Changes to an antibody Fv modelled against a STAS domain-containing protein

The target is a STAS domain-containing protein: MDQEHFTISSQPCRLNPDGIRECLILLTGEVDLAARDELRDTLLAVIDRERPDQLVVDLAEVTFLDSEAIGALLDGYLATLITRTVFQLTNANTMIRRVLQILDLQELLCPGS

The starting Fv, numbered sequentially along each chain, is: VH: EVQLLESGGGLVQPGGSLRLSCAASGFTSKYDGMSWVRQAPGKGLEWVSAIDFLFGRTYYADSVKGRFTISRDNSKNTLYLQMNSLRAEDTAVYYCAKNNVEYNTLDFWGQGTLVTVSS VL: DIVMTQSPDSLAVSLGERATINCKSSQSLLLSFNGKNYLAWYQQKPGQPPKLLIYWASTRASGVPDRFSGSGSGTDFTLTISSLQAEDVAVYYCQQGYSETLTFGQGTKVEIK

Modelled complex:
Amino acid sequence: MDQEHFTISSQPCRLNPDGIRECLILLTGEVDLAARDELRDTLLAVIDRERPDQLVVDLAEVTFLDSEAIGALLDGYLATLITRTVFQLTNANTMIRRVLQILDLQELLCPGS
Amino acid sequence: EVQLLESGGGLVQPGGSLRLSCAASGFTSKYDGMSWVRQAPGKGLEWVSAIDFLFGRTYYADSVKGRFTISRDNSKNTLYLQMNSLRAEDTAVYYCAKNNVEYNTLDFWGQGTLVTVSS
Amino acid sequence: DIVMTQSPDSLAVSLGERATINCKSSQSLLLSFNGKNYLAWYQQKPGQPPKLLIYWASTRASGVPDRFSGSGSGTDFTLTISSLQAEDVAVYYCQQGYSETLTFGQGTKVEIK
């Protein structure tokens, strides 16, 4: 019996060669209401505790992302405005990219402007 | 509509204490922040302190560190400035203001409350 | 703290003429990640609280007339009033928002000549 769960993994933050502190959060699986609070709390804790220059949320292993999970990601994005952290989503599959585009949130895939 | 109403100003002797309040209405976002800014009579603006709502972090100008404490009552949307060990140079109109966190600017201001520190 | 120095301290300009106010910061206000300069301009008329005019060095706040423009980057910034009106008599302040501890310039008083 397959388990349809999610994982949220904070990676150690790194100082990149350009002098940029980057933190990485890996998401896997079906990221929905069941993940919302843990995702929001993980994002806020990393942002507050680490104060990185860049926070990357890697979606390569995400198979499903709904409005509740996107709400948690937006909570993280809004918190990065306080800390001046560049917030980026990466490696979204075609389905997830389309969802973000429909919601007019494609800017989260391309940080800065 | 954002509205900010300061209170608690008055006359106080050097070394004394005073607590300013700012009642805020028209916004309740956890991503907002607030500042105190003062202006001595006939002088320029001096930022005094800020608090962010989400993390509760506080920030102070060097001129007031250790003497002033900013705080917020989340349930009443009220900002406070506890001022201890007051000096004559603290005499000013004190404004509360709402921080825009994206631009790090002060978008909305109250009308101010006068604090006079004099023997 | 980041020191903000304005020039001149006062300025007298004929109605309809150009007013120019300079602001210099003791360190760069440019955040390289987003390309934004954290420099704002405020107008304060007698007996009133300050009003935001410009943020991000050059973006007008809502409701601010087109005659107000900001320019500059890094450490050197300029506020220009292209055609001075009677209601523009005020003290103007620059403010850095790069640091967590905000600072203002000393102010520039603009008068009608």

All structures and effects on binding described here come from computation, not experiment.

The first design makes the heavy-chain change F55H in CDR-H2. Phe55 has no assignable contacts, because the starting Fv cannot be placed reliably on the target. Predicted binding is reduced. The histidine variant has no reliable placement either, so contacts cannot explain the loss.

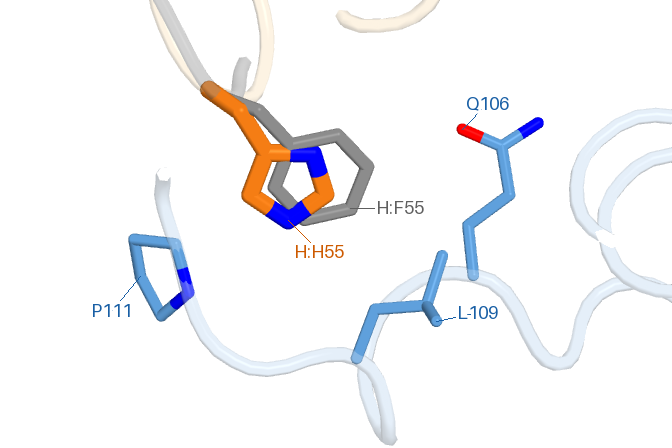
Heavy-chain F55H is shown near target Gln106, Leu109 and Pro111, with the old binder overlaid on the new pose, the old side chain gray, the new one orange and target residues blue. In every panel, a dashed line is a polar contact in that particular model; the discussion ignores those that don't recur across predictions.

Heavy-chain R57N+E102Q replaces two charged residues, in CDR-H2 and CDR-H3, whose partners are likewise unknown. The pair is predicted to be deleterious. The binding mode remains uncertain, and the effects of the two changes cannot be separated.

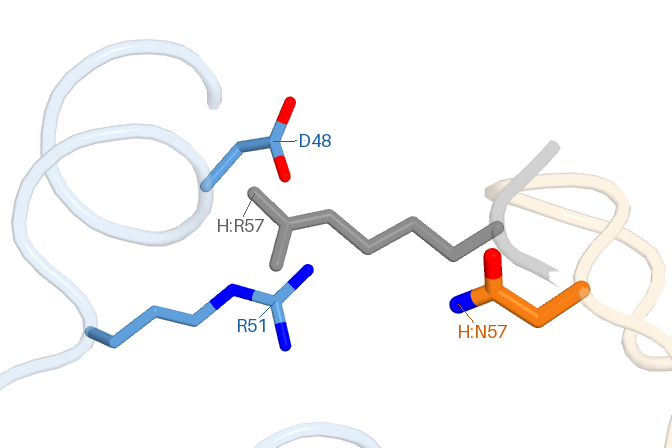
Heavy-chain R57N is shown with target Asp48 and Arg51.

Heavy-chain V101Y alters a CDR-H3 valine that has no defined contacts. Predicted binding is greatly improved, and this design becomes the running best. The complex now has a credible pose, with Tyr101 resting against target Ile82. The larger ring may cover this hydrophobic surface better than valine does.

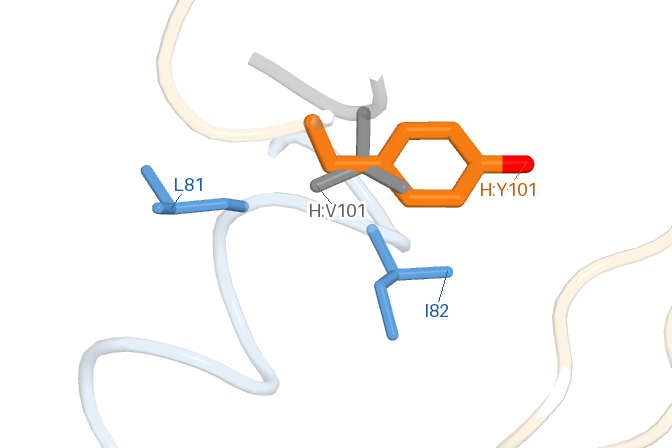
Heavy-chain V101Y is shown with target Leu81 and Ile82.

The next design adds heavy-chain F55K. In the running best, Phe55 lies against the target's helical residues Leu44, Ile47, Asp48, Ala79 and Ile82. The change is predicted to be severely damaging. No dependable pose remains, probably because a flexible, charged side chain suits this largely nonpolar patch poorly, even with Asp48 nearby.

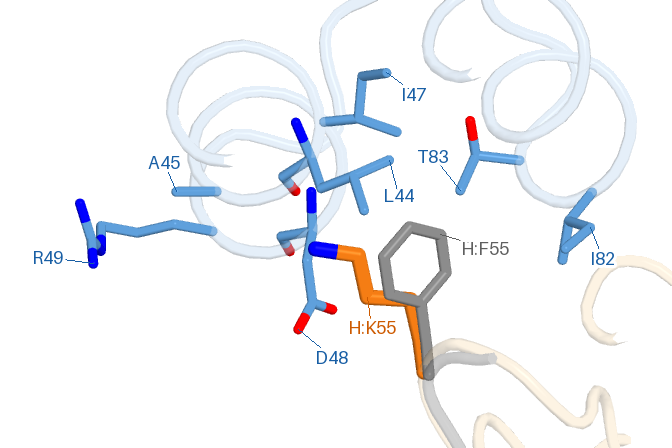
Heavy-chain F55K is overlaid on the earlier pose, near target Leu44, Ile47, Asp48 and Ile82.

Heavy-chain F55L offers the same patch a leucine in place of phenylalanine. Predicted binding is sharply reduced. The variant cannot be positioned with confidence, which suggests that hydrophobicity alone is insufficient and that the ring's size or flatness matters.

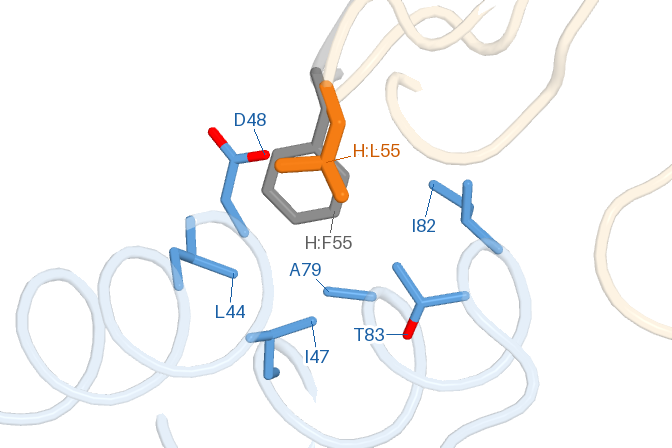
Heavy-chain F55L is overlaid on the earlier pose, near target Leu44, Ile47, Ala79 and Ile82.

Heavy-chain Y59F removes the hydroxyl from a CDR-H2 tyrosine that only grazes target Arg51. This is predicted to be strongly deleterious, and the pose becomes uncertain. So slight a contact does not explain the loss, although the hydroxyl could offer the arginine a polar partner.

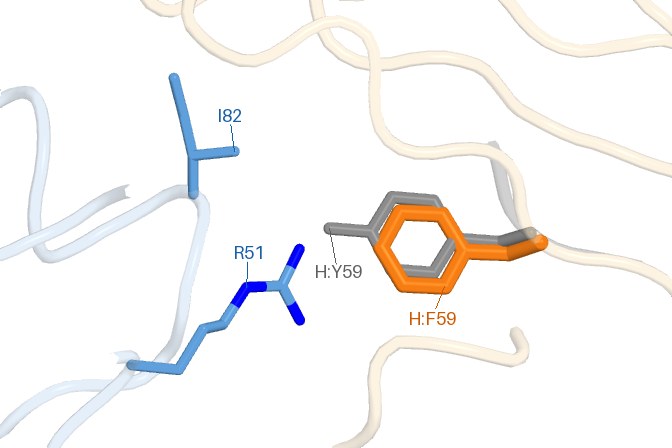
Heavy-chain Y59F is overlaid on the earlier pose, near target Arg51 and Ile82.

In CDR-H3, heavy-chain N104F replaces an asparagine in marginal contact with target Arg84. The change is predicted to be neutral and is not kept. Phe104 meets target Ile82 and Arg84, and heavy-chain Tyr31 gains contact with target Ala79, but the added packing brings no evident benefit.

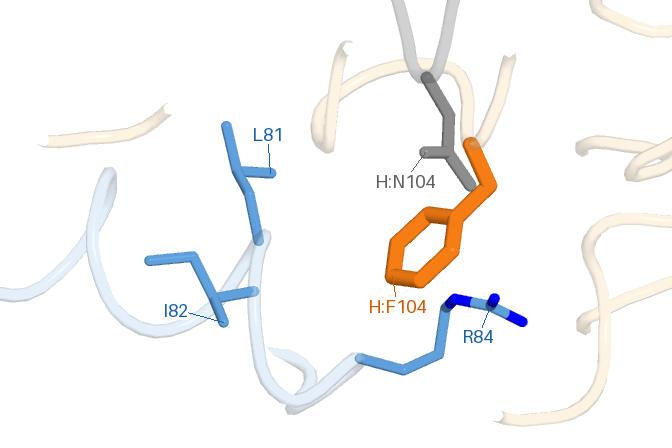
Heavy-chain N104F is shown with target Leu81, Ile82 and Arg84.

Heavy-chain D52W replaces a CDR-H2 aspartate that sits against target Ile82. Predicted binding is greatly reduced. The model no longer settles on a pose, perhaps because there is too little room for an indole beside Ile82.

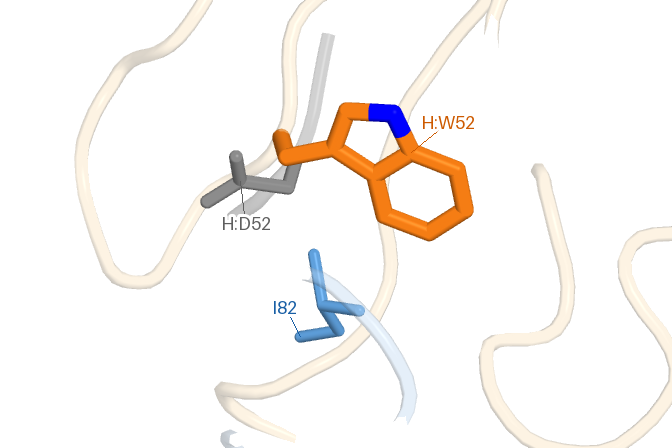
Heavy-chain D52W is shown with target Ile82.

Heavy-chain F55Y adds a hydroxyl to the ring that contacts target Leu44, Ile47, Asp48, Ala79 and Ile82. It is predicted to be highly damaging, and no reliable placement is found. A polar group may be costly to bury here, which would also fit the histidine and lysine results.

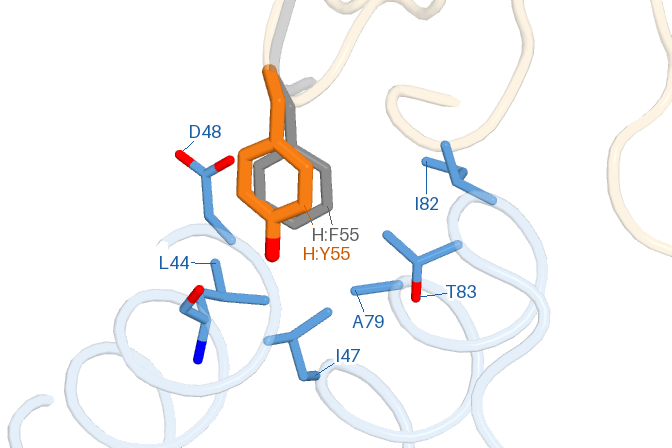
Heavy-chain F55Y is overlaid on the earlier pose, near target Leu44, Ile47, Asp48 and Ile82.

Light-chain F33A shortens a CDR-L1 side chain that touches Val86 on a target strand. The change is predicted to be strongly beneficial and joins heavy-chain V101Y in the running best. Ala33 still reaches Val86, while heavy-chain Tyr31 gains contact with target Ala79. Removing the bulky ring may let the whole Fv seat more comfortably.

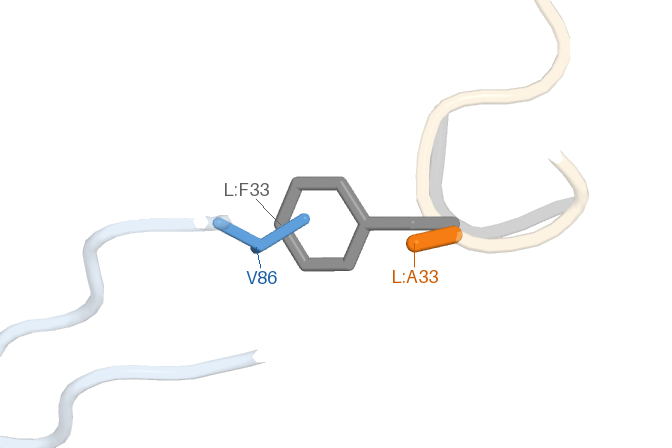
Light-chain F33A is shown with target Val86, the old binder overlaid on the new pose.

Light-chain A33Q+G97M changes that alanine, which contacts target Val86, and a CDR-L3 glycine whose backbone hydrogen-bonds to target Arg84. Predicted binding is improved, and both changes enter the running best. Gln33 touches target Ile20 as well as Val86, whereas Met97 loses the hydrogen bond and only brushes Arg84. Light-chain Glu100 also gains a salt bridge to target Arg51. The glutamine's reach and the new charge pair may both help, but neither change can be credited alone.

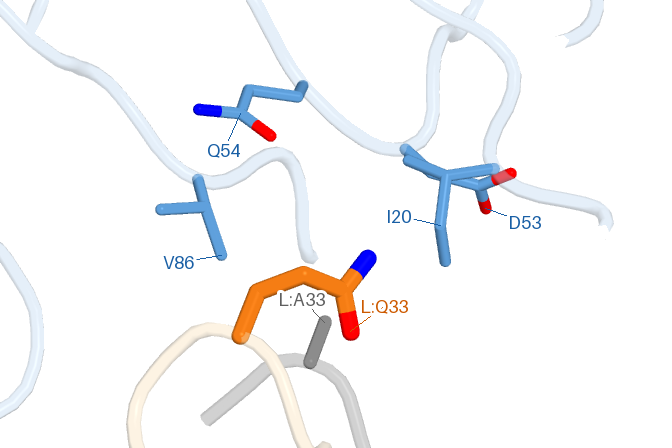
Light-chain A33Q is shown with target Ile20, Asp53, Gln54 and Val86.

Heavy-chain F55Y is next made in this new background, where Phe55 contacts target Ile47, Asp48 and Ile82. The change is predicted to be deleterious. Tyr55 hydrogen-bonds to the backbone of target Leu44 and lies against Leu44, Ile47 and Asp48, and heavy-chain Tyr31 gains packing with target Asp75. However, the ring no longer meets Ile82, and the new bond may not repay that loss and the cost of burying a hydroxyl.

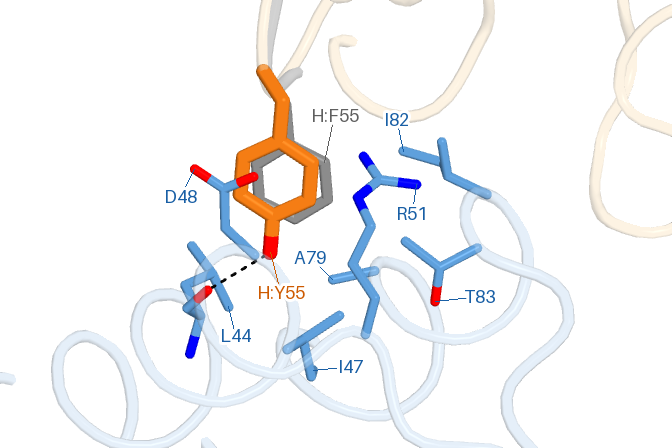
Heavy-chain F55Y is shown with target Leu44, Ile47, Asp48, Arg51 and Ile82.

Heavy-chain Y101V restores the original valine where tyrosine now covers target Leu81 and Ile82. Predicted binding is greatly reduced. Val101 touches both residues too, but neighboring heavy-chain Glu102 loses its contact with Leu81. The tyrosine therefore probably provides fuller coverage and helps hold CDR-H3 against the helix.

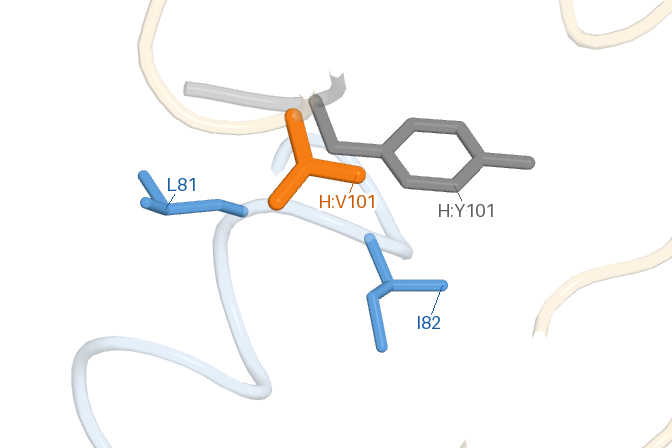
Heavy-chain Y101V is shown with target Leu81 and Ile82.

In CDR-H1, heavy-chain Y31S replaces a tyrosine that hydrogen-bonds to target Asp75 and rests on Leu78 and Ala79. This is predicted to be damaging. Ser31 keeps only the Leu78 contact. Heavy-chain Lys30 gains a salt bridge to Asp75 and contact with Leu78, and light-chain Tyr98 gains packing with target Arg84. These apparently cannot replace a side chain long enough to combine packing with a hydrogen bond.

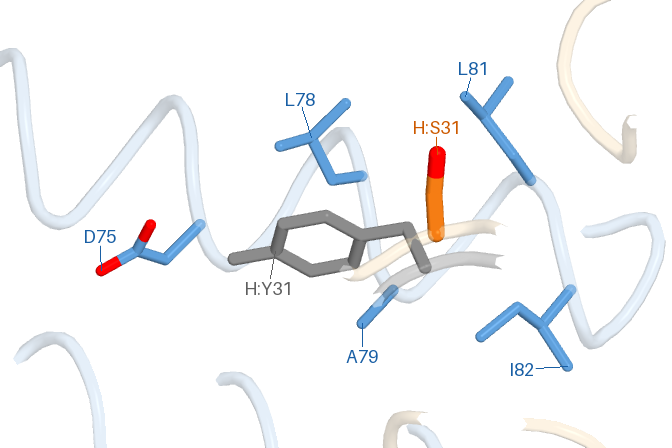
Heavy-chain Y31S is shown with target Asp75, Leu78 and Ala79.

Light-chain Y98N alters a CDR-L3 residue that hydrogen-bonds through its backbone to target Arg84. Predicted binding is essentially unchanged, and the running best stands. Asn98 scarcely reaches Arg84, but light-chain Met97 takes over the backbone bond. Light-chain Ser99 gains contact with target Thr83, while light-chain Glu100 loses its salt bridge to target Arg51. The gains and losses may roughly cancel.

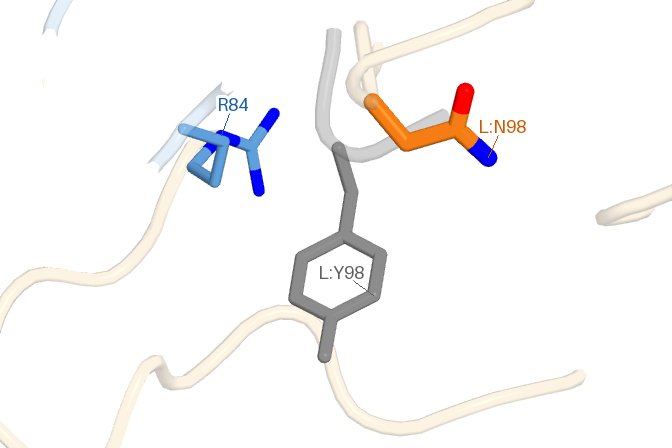
Light-chain Y98N is shown with target Arg84.

The best design overall carries heavy-chain V101Y and light-chain F33Q+G97M. Its interface is modelled with confidence, and its predicted binding is greatly improved over the start. Its sequence is: VH: EVQLLESGGGLVQPGGSLRLSCAASGFTSKYDGMSWVRQAPGKGLEWVSAIDFLFGRTYYADSVKGRFTISRDNSKNTLYLQMNSLRAEDTAVYYCAKNNYEYNTLDFWGQGTLVTVSS VL: DIVMTQSPDSLAVSLGERATINCKSSQSLLLSQNGKNYLAWYQQKPGQPPKLLIYWASTRASGVPDRFSGSGSGTDFTLTISSLQAEDVAVYYCQQMYSETLTFGQGTKVEIK

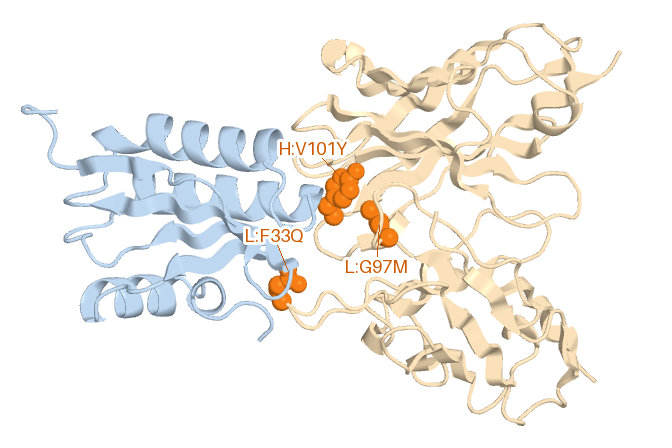
The final complex is shown with the target pale blue, the binder pale orange and side chains that differ from the start as orange spheres.

The predictions favor a binder that covers the target's hydrophobic helical surface around Ile82. Heavy-chain Tyr101 supplies a large ring over target Leu81 and Ile82. Heavy-chain Phe55 supplies a nonpolar ring against target Ile47, Asp48 and Ile82, and is preferred to histidine, lysine, leucine and tyrosine. Heavy-chain Leu54 and the compact Asp52 also adjoin Ile82, while heavy-chain Tyr31 spans target Asp75, Leu78 and Ala79.

Around this core, the modelled partners are polar. Heavy-chain Arg57 forms a salt bridge with target Asp48, despite lying near the like charge of target Arg51. That arginine pairs with heavy-chain Tyr59 and light-chain Glu100, and target Arg84 bonds to the CDR-L3 backbone and rests against light-chain Tyr38.

At light-chain position 33, the predictions favor alanine over phenylalanine, or glutamine when accompanied by Met97. They disfavor shrinking heavy-chain Tyr31 or Tyr101, replacing heavy-chain Phe55, removing the hydroxyl of heavy-chain Tyr59, or placing tryptophan at heavy-chain position 52.